The target is flavodoxin: MSKKLVAYFSCSGVTRRVAEAIARETGADLFEIKPEVPYTGADLDWTDPKSRTTKEKDDRSIRPGTVGDIDVSGYDTVYVGFPIWWYDAPNIVYGFLESHDFTGKAMGAFATSGGSGMGSIDSNLAKACPGAKWGKGKRFTSASAGEVSAWADSI

The starting design is a 69-residue minibinder: MKKLKLDPDSIDPVEGTTSKGDTFYVMPAGYDYDDDDYDYMEPEIEDFDDYDDAEEYLESRYRVRVVRR

Backbone model:
Amino acid sequence: MSKKLVAYFSCSGVTRRVAEAIARETGADLFEIKPEVPYTGADLDWTDPKSRTTKEKDDRSIRPGTVGDIDVSGYDTVYVGFPIWWYDAPNIVYGFLESHDFTGKAMGAFATSGGSGMGSIDSNLAKACPGAKWGKGKRFTSASAGEVSAWADSI
Amino acid sequence: MKKLKLDPDSIDPVEGTTSKGDTFYVMPAGYDYDDDDYDYMEPEIEDFDDYDDAEEYLESRYRVRVVRR
């Protein structure tokens, strides 16, 4: 039996909309990677050298605390979603990946952004998940059923 | 068609360097992200002499914010 999971991080809901569309088209379970301390507008101010997200950029070892958890052992396929931060996944997403065993699972990253694409994100995520089978990630500019299904089927 | 807006959560500014060696970053600004029909023009990064020239040119021509790192 093939079980699928969508795990995502989102602040304002744009990534969440893609995550929901993937879950709808694939029948996947949906799990939010939810920060224990929510990000505020001030936290997201990339122009402030002291903002929370700037500190996370400058120290990629920071792993924000999260609320809740999920047992991933029952899933064969996991889609991981996030807004792109400084051409990579946010540290909180790496925290999720490092906290679970994804060996042997089909993995795919989906991202939303202000214009940047996936770049090196797939290879960066693969380093955090020894033994996982990462497919080609996608930056989404649409949450249409056709586009979502085509990508999800490719993973 | 369910087109997604630019993600206001994202942090993916375009990097530029001036002739004097300043590093600067450019990102969309001033958009109403709830508006379904906004018109974002991706900025063209020119060969600027210094940061002040880059900021003045880009912010006068595009809906962007420019900062020095």

The site is built largely from target loops: Ser10 to Gly13, a stretch around Trp46, the aromatic run Trp85 to Tyr87, and the small residues Ser113 to Ser116. A helix adds the positive charges of Arg16 and Arg17. All structures and binding effects here come from computation, not measurement.

Each variant edits the template, meaning the best binder so far. The starting design cannot be placed reliably on the target, so what its residues touch is unknown.

We begin with Ile11 to Phe and Pro13 to Asp, both in a binder loop. Following these edits, the binder is predicted to bind more weakly. Added bulk, added charge or a looser backbone could each be responsible.

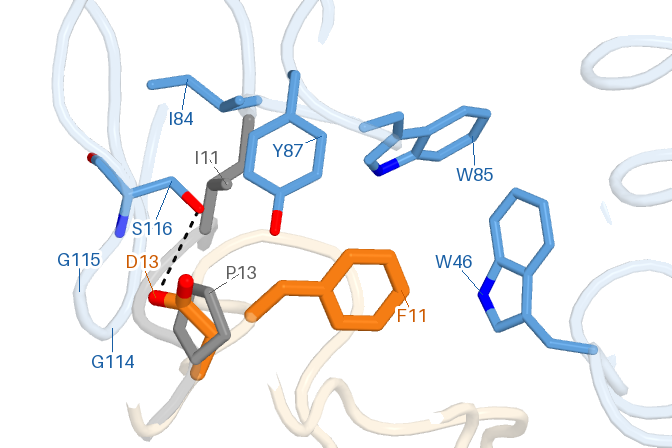
Ile11 to Phe and Pro13 to Asp, with the template overlaid on the variant's pose, old side chains gray, new ones orange, and target residues including Trp46, Trp85 and Tyr87 blue. Here and below, any dashes link polar atoms that lie close in one sampled model; a bond that most other predictions lack is treated as absent in the text.

Glu15 to Asp shortens a loop side chain by one carbon and keeps its charge. This form is modelled to grip the target less tightly. Glutamate's reach may matter, though no contact confirms it.

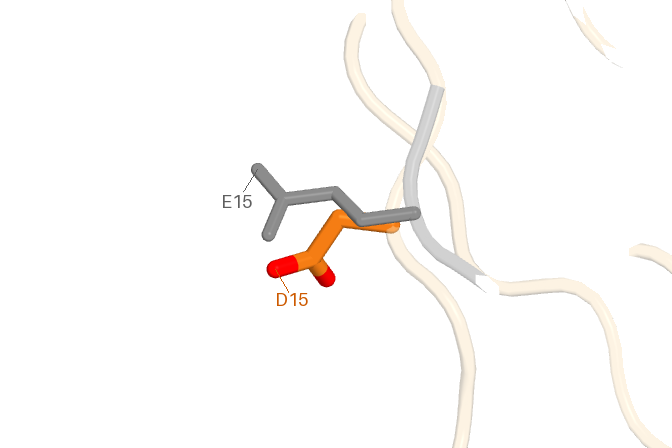
Glu15 to Asp, with the template overlaid and no target residue close enough to draw.

Leu4 to Asn makes a position in the first strand polar, while Pro13 to Phe puts an aromatic ring in the loop. If edited this way, the binder is expected to bind less strongly. Asparagine generally suits strands poorly, but losing proline could matter too.

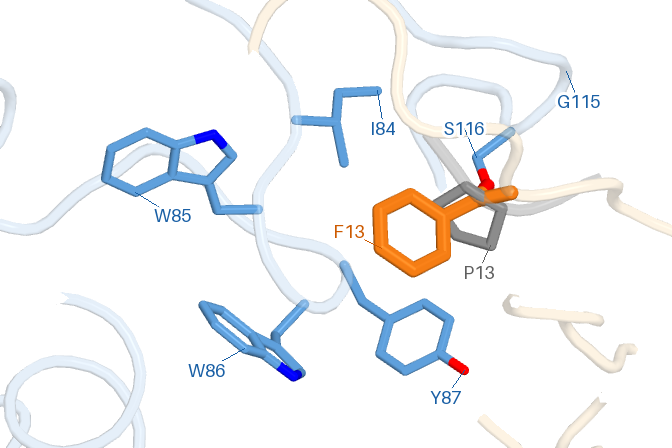
Pro13 to Phe near target Trp85, Trp86 and Tyr87, with the template overlaid.

Asp7 to Leu and Tyr40 to Asn remove a charge from one loop and a ring from another. By prediction, this variant should bind less tightly than the template. Either group might help seat the binder.

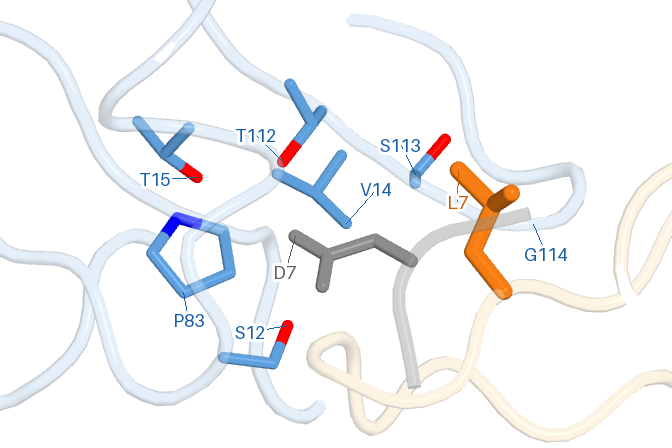
Asp7 to Leu near target Ser12, Val14 and Thr112.

Asp9 to Met and Glu15 to Arg replace two loop acids, one with a base. Once they are introduced, the computed interaction weakens. A less negative binder may be a poorer match for a site bearing arginines.

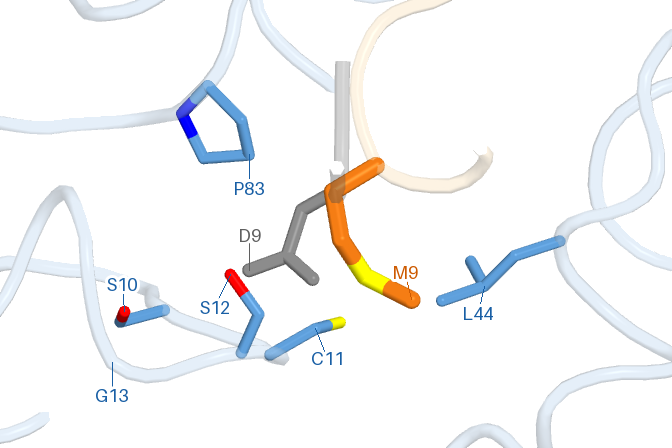
Asp9 to Met near target Cys11, Ser12 and Leu44.

Asp9 to Leu is evaluated alone, and the result is a looser predicted binder than the template. Leucine branches much as aspartate does, so the loss probably reflects polarity more than shape.

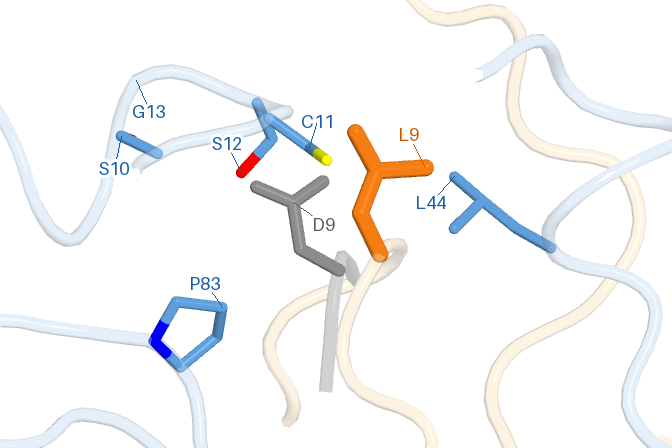
Asp9 to Leu near target Cys11, Ser12 and Pro83.

Glu15 to Gln keeps the side chain's length and removes its charge. Following this edit, modelled binding is weaker. Since aspartate also falls short, the position may need both length and charge.

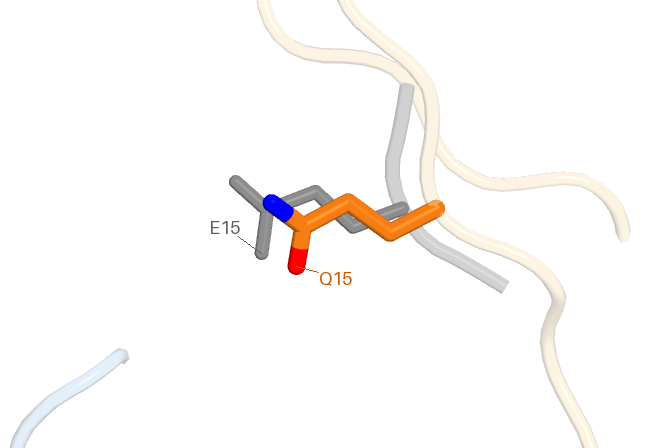
Glu15 to Gln, with the template overlaid and no target residue within drawing range.

Ile11 to Asn trades a hydrophobic loop side chain for an amide. This form is predicted to hold the target less tightly. Burying an amide is costly without hydrogen-bond partners, so the position may face nonpolar surroundings.

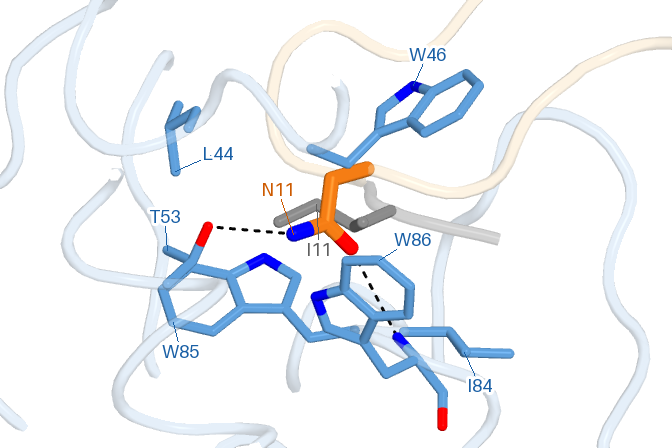
Ile11 to Asn among target Leu44, Trp46, Trp85 and Trp86.

Pro8 to Met and Asp9 to Val put hydrophobic side chains side by side in the loop. If it takes both, the binder is expected to bind less strongly. This fits a need for the acid at position 9, though methionine's share is unknown.

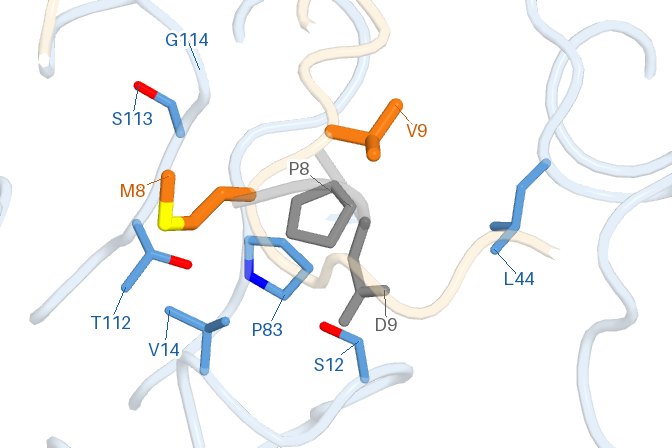
Pro8 to Met and Asp9 to Val near target Ser12, Val14 and Pro83.

Asp7 to Lys reverses a loop charge, and Met27 to Phe adds a ring to the third strand. The variant should bind less tightly, according to the prediction. Both variants lacking Asp7 fare worse, which suggests a role for it, but neither isolates it.

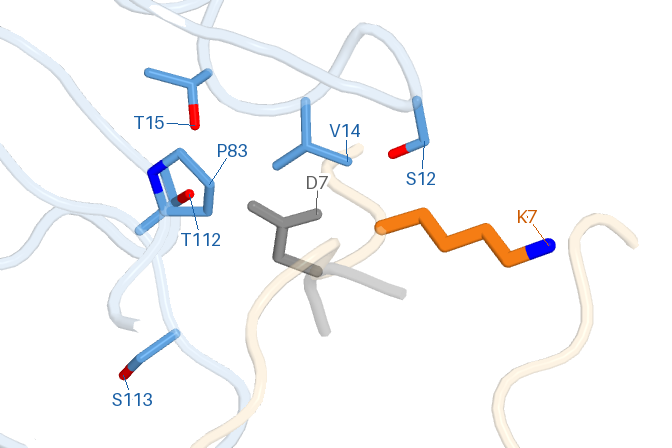
Asp7 to Lys near target Ser12, Thr112 and Ser113.

Lys2 to His changes the first strand, and Pro8 to Ile the loop. Once both are introduced, the predicted interaction persists at about the same strength, and the template stays. His2 finds no lasting partner, while Ile8 rests against target Ser12. Proline seems dispensable at position 8, at least in this pairing.

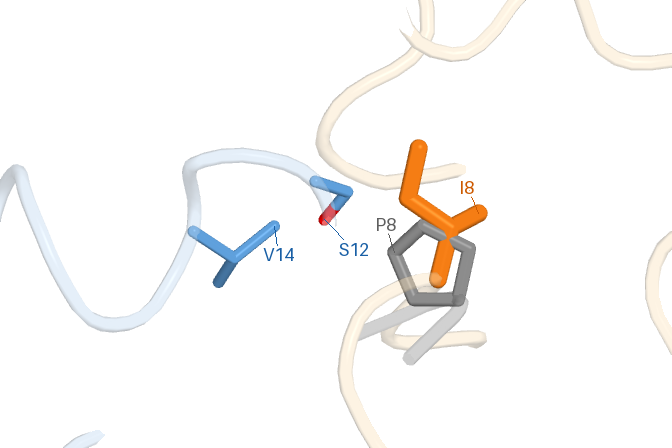
Pro8 to Ile beside target Ser12 and Val14.

Under evaluation next are Ile11 to Ala and Pro13 to Gly, which shrink two loop residues. The result is a looser computed binder. Lost nonpolar surface and added flexibility are both plausible causes.

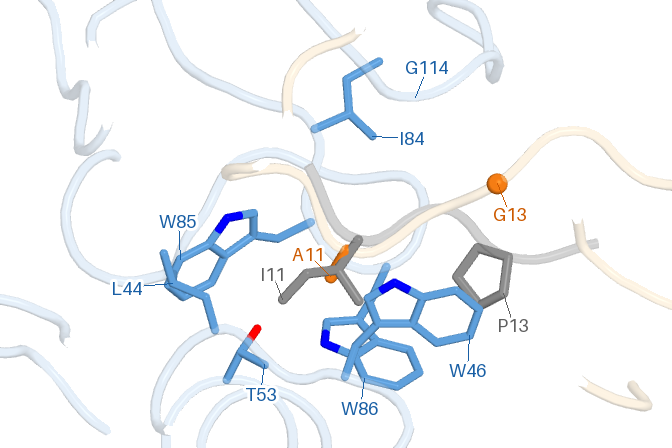
Ile11 to Ala and Pro13 to Gly near target Trp46, Trp85 and Trp86.

Asp9 to Ile swaps the acid for a hydrocarbon that branches close to the backbone. Following this edit, predicted binding is weaker. Every hydrophobic replacement tried here accompanies a decline, suggesting that the carboxylate has polar partners.

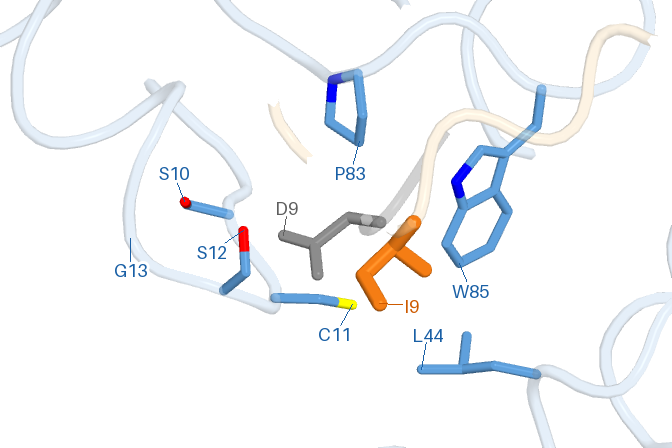
Asp9 to Ile near target Cys11, Ser12 and Trp85.

Val14 to Leu enlarges a loop residue, and Gly16 to Leu adds a side chain in the second strand. This form is predicted to grip the target far more tightly, and it becomes the template. The binder now has a defined placement, yet neither leucine keeps contact with the target. Perhaps the pair steadies the binder's own structure, since replacing glycine restricts the backbone, but neither edit can be credited alone.

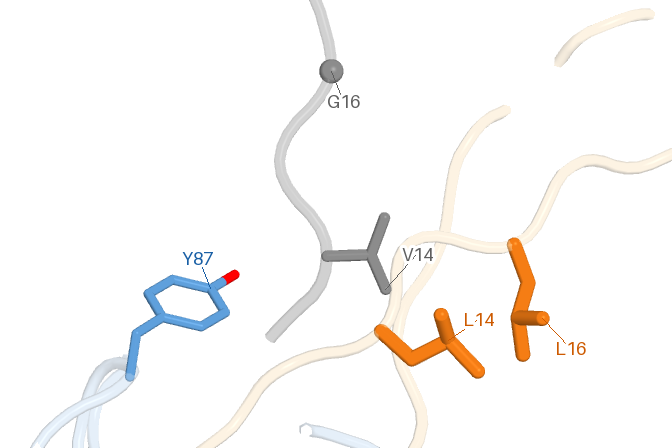
Val14 to Leu and Gly16 to Leu, with target Tyr87.

Leu6 to Thr alters a strand residue with no consistent target contact, and Asp36 to Gln a loop residue that only grazes target Ser12. If so edited, the binder is expected to bind far less strongly, and both edits are dropped. Its placement becomes uncertain again. Leu6 may support the fold, or Asp36 may attract the target's arginines, but the template's contacts do not explain so large a loss.

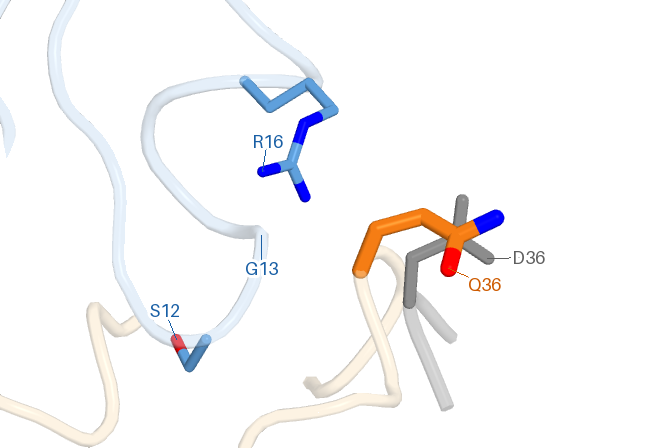
Asp36 to Gln near target Ser12, Gly13 and Arg16, with the variant overlaid on the template's pose.

Pro43 to Val, in the fourth strand, and Glu56 to Asp, in the helix, change residues that lack a stable target partner. This variant should bind more tightly by prediction, and it becomes the template. Neither new residue engages the target, but contacts appear elsewhere: binder Lys5 hydrogen-bonds to the backbone of target Thr141, binder Asp36 forms a salt bridge with target Arg16, and binder Tyr40 lies against target Thr112. Valine suits strands better than proline and may settle the fold, although Asp56 could also contribute.

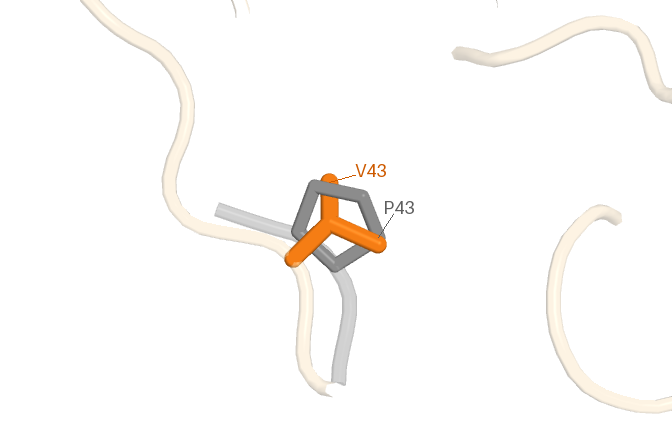
Pro43 to Val, with no target residue near enough to show.

Glu46 to Tyr puts an aromatic ring at a loop position that has no sustained contact with the target. The resulting variant is a tighter predicted binder, and the edit is kept. Tyrosine makes no lasting contact either, so the interface offers no direct explanation.

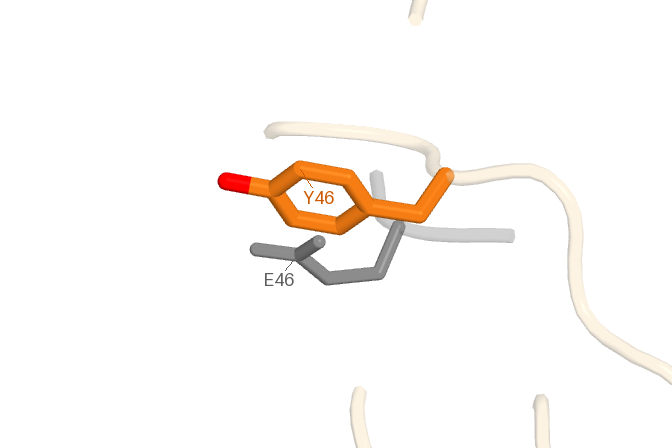
Glu46 to Tyr, with no target residue close enough to appear.

The best design overall carries Val14 to Leu, Gly16 to Leu, Pro43 to Val, Glu46 to Tyr and Glu56 to Asp: MKKLKLDPDSIDPLELTTSKGDTFYVMPAGYDYDDDDYDYMEVEIYDFDDYDDAEDYLESRYRVRVVRR

It is predicted to bind far more strongly than the start, and its interface is modelled with confidence.

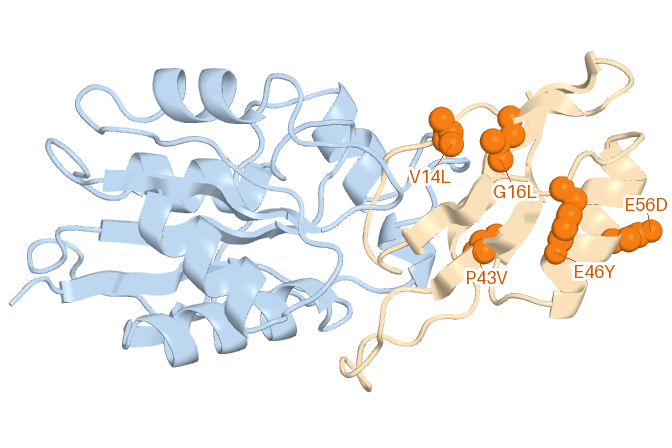
The final complex, with the target pale blue, the binder pale orange and side chains that differ from the start as orange spheres.

Against this target, the predictions favor a binder loop, residues 7 to 13, that sets short acids around a hydrophobic anchor. Binder Asp7 hydrogen-bonds to target Ser12 and Thr112, binder Asp9 to the backbone of target Cys11 and Ser12, and binder Asp12 to the backbone of target Gly114 through Ser116. Carboxylates suit such loops because they accept hydrogen bonds from backbone amides and hydroxyls. The anchor, binder Ile11, nestles among target Leu44, Trp46, Thr53, Trp85 and Trp86, while binder Pro13 leans on target Trp46 and Trp86.

Around this loop, the modelled interface pairs nonpolar surfaces and opposite charges, though most of these positions go untested. Binder Tyr25, Met27 and Val67 cover target Trp46, binder Tyr33 meets target Leu44, and binder Tyr40 meets target Val14 and Phe140. Binder Asp36 pairs with target Arg16, binder Asp37 and Asp39 with target Arg17, and binder Arg65 with target Asp45.

The predictions disfavor hydrophobic residues at binder position 9, asparagine at 11, and shortening or neutralizing Glu15. Paired edits also counsel caution over resizing Ile11 or replacing Leu6, Asp7, Pro13 or Asp36. What they favor is keeping the contacting side chains and editing the scaffold behind them, where gains probably come from holding those side chains in place.